Side-chain preferences of a minibinder against thiol peroxidase

The surface of thiol peroxidase that the binder covers is built mostly from loops, with smaller contributions from helices and strands, and it mixes exposed hydrophobic side chains with polar and charged ones. The binder is a small, largely helical protein of 82 residues. All structures and binding effects described here are computed, and none has been measured.

Target sequence: MATITLQGNPIETNGNLPKTGEKAPDFSLAAIDLSRKSLADFEGKNLILNIFPSVDTGTCAASVKNFNKEAASLENTTILCISRDLPFAQSRFCGAEGIENVIMLSDYATGEFGKNYGLEITSGPLTGLHSRAIVIINTAGNVIYTEQVTETVNEPNYETALKAL

Starting binder sequence: SMEMALLFSLKSPGDLEEFLREEGVSEEKIKALREKYPEFFKFMEENRDVDYLAPENAELFKKAREMMHEMYEDIEEILREN

Each step mutates the template, meaning the best design so far, and is judged against it. Mutations always refer to the binder, and target residues are identified as such. The starting design has no reliably predicted placement on the target.

The first step combines S1->Y and D51->Y, and the variant scores below the template. Both mutations put a large aromatic side chain in a loop. Neither design docks with confidence, so contacts cannot explain the difference, and the starting sequence is retained.

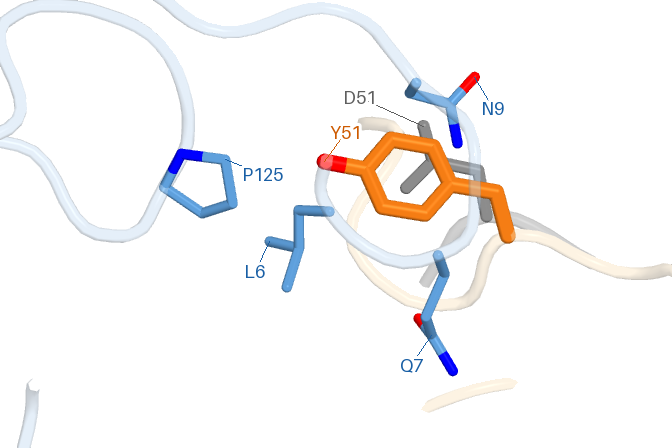
D51->Y near target L6, Q7, N9 and P125, with the old binder laid onto the new pose; in the close-ups the old side chain is gray, the new one orange and the target's residues blue. Dashes in these pictures mark polar contacts in a single prediction; some don't hold up in repeat predictions, and the text doesn't count them.

K11->E leaves the score about where it was. It reverses a charge in a loop, but the binder's position is uncertain with either residue, so the result says little about which charge the target prefers. K11 stays.

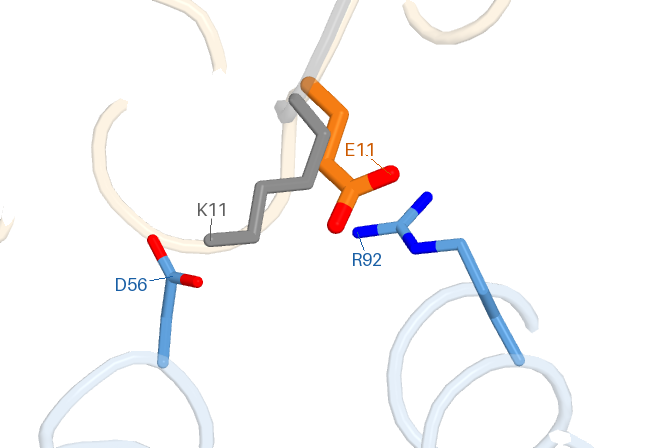
K11->E with target D56 and R92.

With S9->L and F19->Y, the design ranks worse. The first helix loses a hydroxyl group and the second gains one. There is still no dependable complex in which to interpret either mutation, and both are discarded.

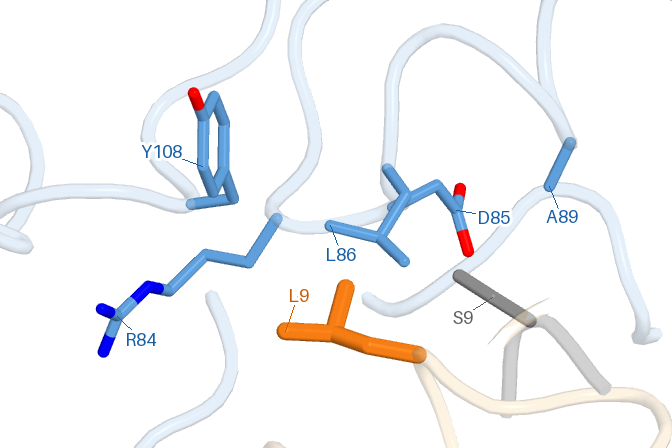
S9->L with target R84, D85, L86, A89 and Y108.

E22->M is predicted to boost binding greatly and gives a new template. The binder now takes up a defined position, yet M22, in the second helix, makes no consistent contact with the target. Exchanging a carboxylate for a flexible nonpolar chain may remove an unfavorable charge near a hydrophobic surface, or may stabilize the binder itself, but the contacts do not settle the matter.

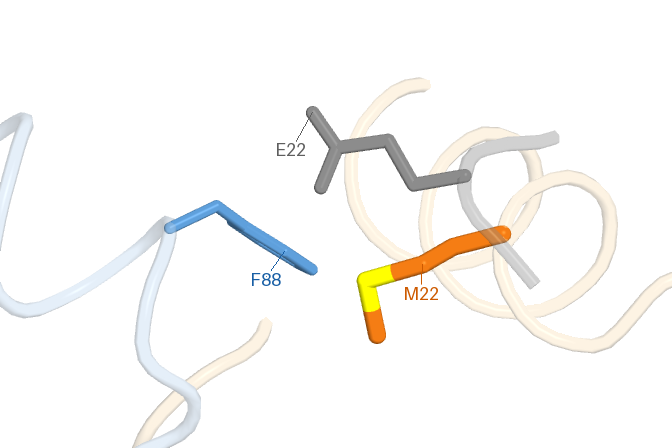
E22->M with target F88.

The pair A5->V and F8->H is far inferior by the score. In the template's first helix, A5 lies against target R84, while F8 nestles among target S54, T57, L126 and L129. The variant can no longer be placed reliably. Histidine is probably too polar to replace phenylalanine beside the leucines, although β-branched valine also suits a helix less well than alanine. Neither is kept.

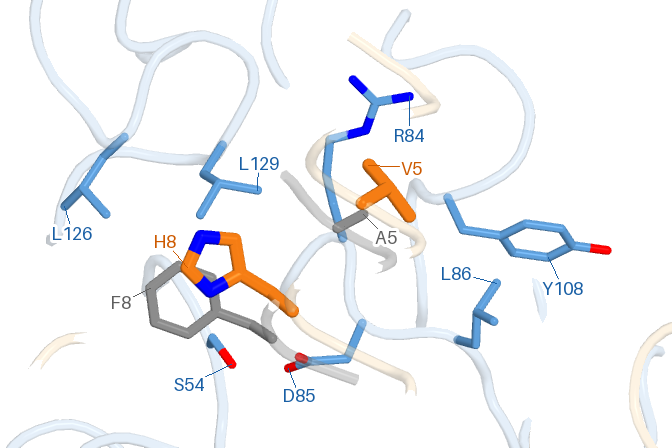
F8->H and A5->V with target S54, R84, D85, L86, Y108, L126 and L129.

Next come M22->Y and L53->D, which together score far below the template and are dropped. The loop residue L53 rests against target T57 and L126, and its backbone forms a hydrogen bond with target Q7. After the mutations the docking is uncertain. Burying an aspartate against leucine would be costly, which offers a plausible cause, but the tyrosine may contribute too.

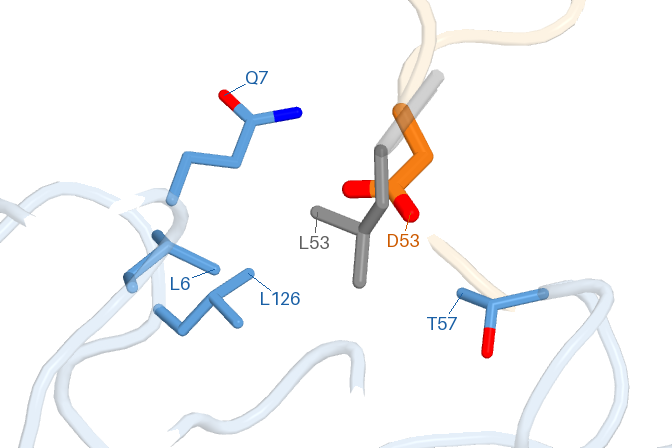
L53->D with target L6, Q7, T57 and L126.

Making L6->Y and S9->A is predicted to impair binding severely. Both original residues, in the first helix, touch target L86, and S9 also hydrogen-bonds to its backbone. Alanine lacks the hydroxyl for that bond, and tyrosine may be too bulky for the space that leucine fills. The variant has no well-defined binding mode, and the template stands.

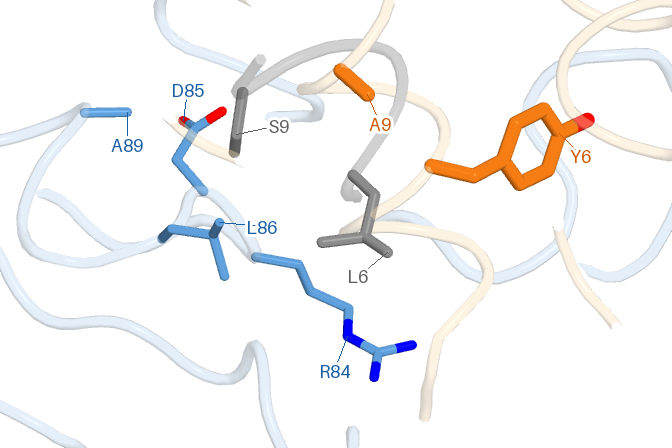
S9->A and L6->Y with target R84, D85, L86 and A89, the variant laid onto the earlier design's pose.

A variant carrying D51->L and F61->Q ranks far worse. In the template, the loop residue D51 touches target T57 and accepts a hydrogen bond from the backbone of target G58, while F61, in the fifth helix, covers target P125 and L126. Leucine's side chain cannot accept that bond, and glutamine offers less nonpolar surface than a phenyl ring. Either loss could explain why the predicted placement becomes unreliable, and both mutations are set aside.

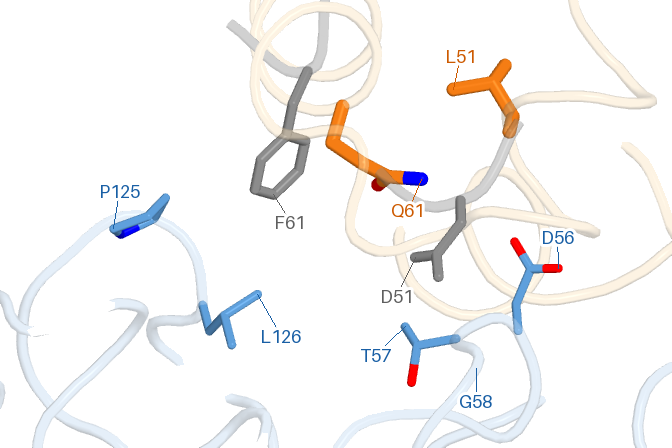
D51->L and F61->Q with target D56, T57, G58, P125 and L126, the variant laid onto the earlier design's pose.

A5->P with M44->I is superior by the score, and both enter the template. P5 keeps alanine's contact with target R84 and also reaches target L129. Elsewhere, S9 now touches target F88, and K11 meets target R92. Proline is often tolerated in the opening turn of a helix, where its compact ring may add packing at little cost. Position 44, in the fourth helix, has no lasting target contact with either residue, but an effect through the fold is possible, so proline cannot take sole credit.

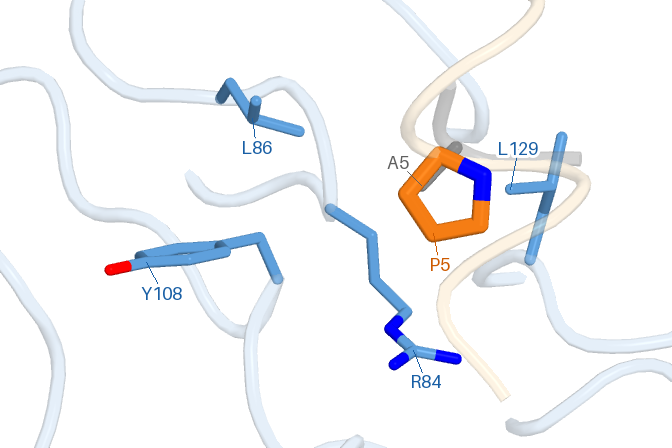
A5->P with target R84, L86, Y108 and L129.

On its own, P5->R is predicted to diminish binding sharply. The ring that sat against target R84 and L129 gives way to a long, positively charged chain, and the complex is no longer modelled with confidence. Crowding and repulsion from target R84 are likely reasons. P5 remains.

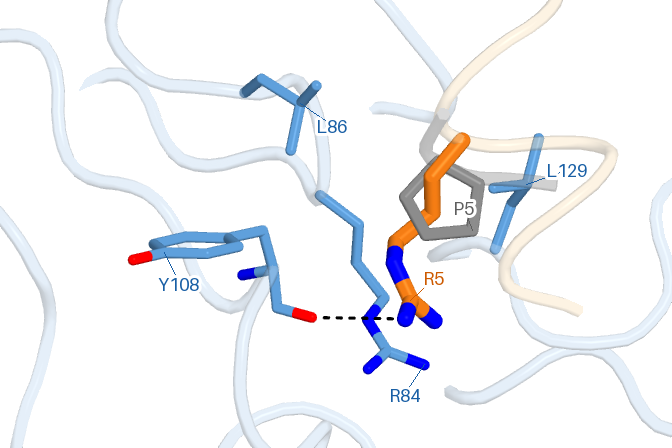
P5->R with target R84, L86, Y108 and L129.

M67->L ranks about level with the template. Neither side chain at this position in the fifth helix engages the target consistently, and one nonpolar residue seems to serve as well as the other. The methionine is retained.

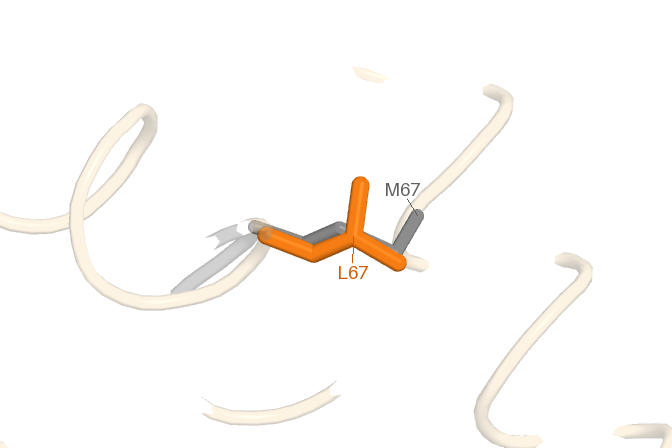
M67->L, with no target residue close enough to be drawn.

When M4->Y and F19->H are introduced, the design scores far below the template. M4, in the first helix, normally leans on target L129, and F19, in the second, lies against target L86 and F88. The variant lacks a dependable placement. Histidine probably matches this hydrophobic patch poorly, and tyrosine may adapt less readily than methionine, though the effects cannot be separated. Both are rejected.

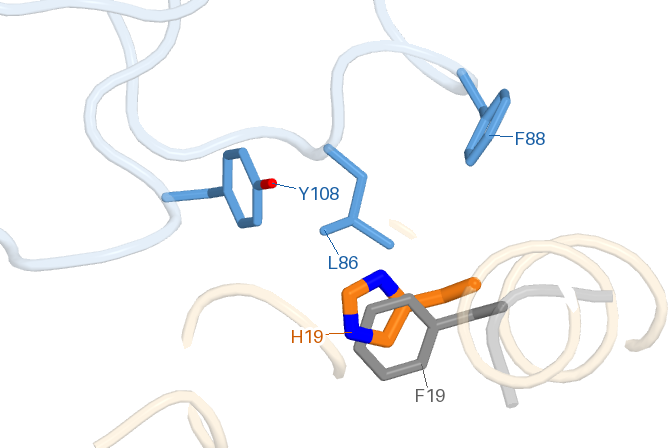
F19->H with target L86, F88 and Y108.

G14->E and K62->E together are predicted to improve binding markedly, and this design becomes the template. Neither position, in the second and fifth helices respectively, holds a target contact before or after. The interface changes elsewhere: E18 and M22 now meet target F88, M22 also reaches target Y108, and S9 leaves target F88. Glutamate favors helices more than glycine does and might steady the second helix, while the more negative overall charge could also matter. Any such effect is indirect and cannot be assigned to one mutation.

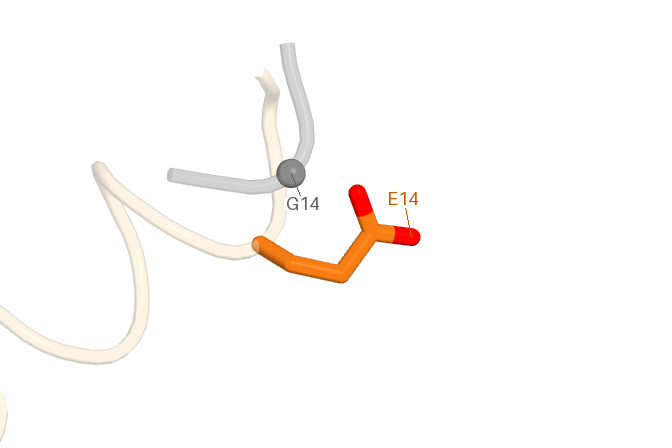
G14->E, with no target residue close enough to be drawn.

The single mutation L53->H is far inferior by the score and is not adopted. Histidine still touches target T57 and L126, but the backbone hydrogen bond to target Q7 disappears. The rest of the binder adjusts as well. M4 and P5 lose target L129 and F8 loses target S54, while P5 gains target Y108, K11 touches target D56 and E23 hydrogen-bonds to target Y108. The polar ring apparently fits less well than leucine and unsettles the first helix, a reading that agrees with the earlier aspartate variant.

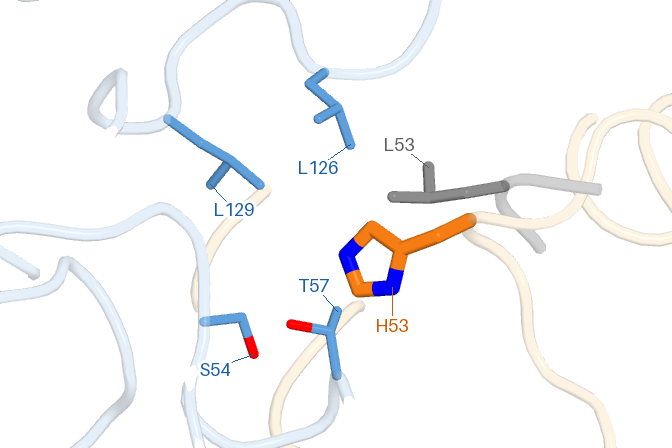
L53->H with target S54, T57, L126 and L129, the old binder laid onto the new pose.

Under M22->F and E23->F, the design ranks far worse, and the template is unchanged. M22 spans target L34, F88 and Y108, whereas F22 retains only L34. F23 settles against target Y108, which E23 merely grazed, and M2 gains target A109. However, E18 and F19 lose target F88, and L6 loses target L86. The added rings seem to displace the second helix from its hydrophobic patch, though their separate roles are unknown.

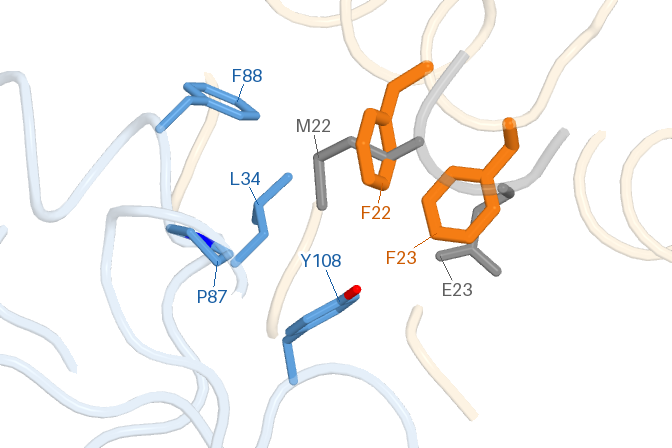
M22->F and E23->F with target L34, P87, F88 and Y108.

The best design overall carries A5->P, G14->E, E22->M, M44->I and K62->E. It scores far above the starting design, and its interface is predicted with confidence.

Final binder sequence: SMEMPLLFSLKSPEDLEEFLRMEGVSEEKIKALREKYPEFFKFIEENRDVDYLAPENAELFEKAREMMHEMYEDIEEILREN

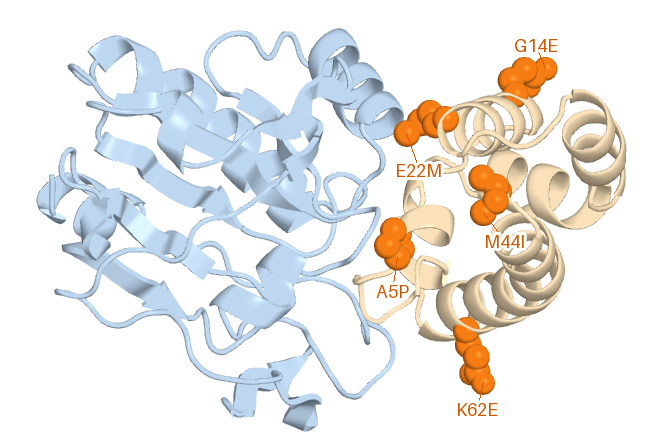
The whole final complex, with the target pale blue, the binder pale orange and the side chains that differ from the start shown as orange spheres.

The predictions favor a binder that covers two hydrophobic areas. Around target P125, L126 and L129, they favor aromatic F8 and F61, aliphatic L53, flexible M4 and compact P5. Around target L34, L86, F88 and Y108, they favor L6, F19 and a flexible, nonpolar M22. Polar interactions border these areas: S9 and D51 hydrogen-bond to the backbones of target L86 and G58, and the backbone of L53 bonds to target Q7. In the final model, K11 and D15 also form salt bridges with target D56 and R92, respectively, although no step establishes their value. Away from the interface, glutamates at positions 14 and 62 are favored as a pair.

The clearest things to avoid, according to the predictions, are arginine at position 5, histidine at 53 and a return to glutamate at 22. Paired mutations argue less directly against polar replacements for F8, F19 and F61, against removing the hydrogen-bonding groups of S9 and D51, and against aromatic bulk at positions 4, 6, 22 and 23.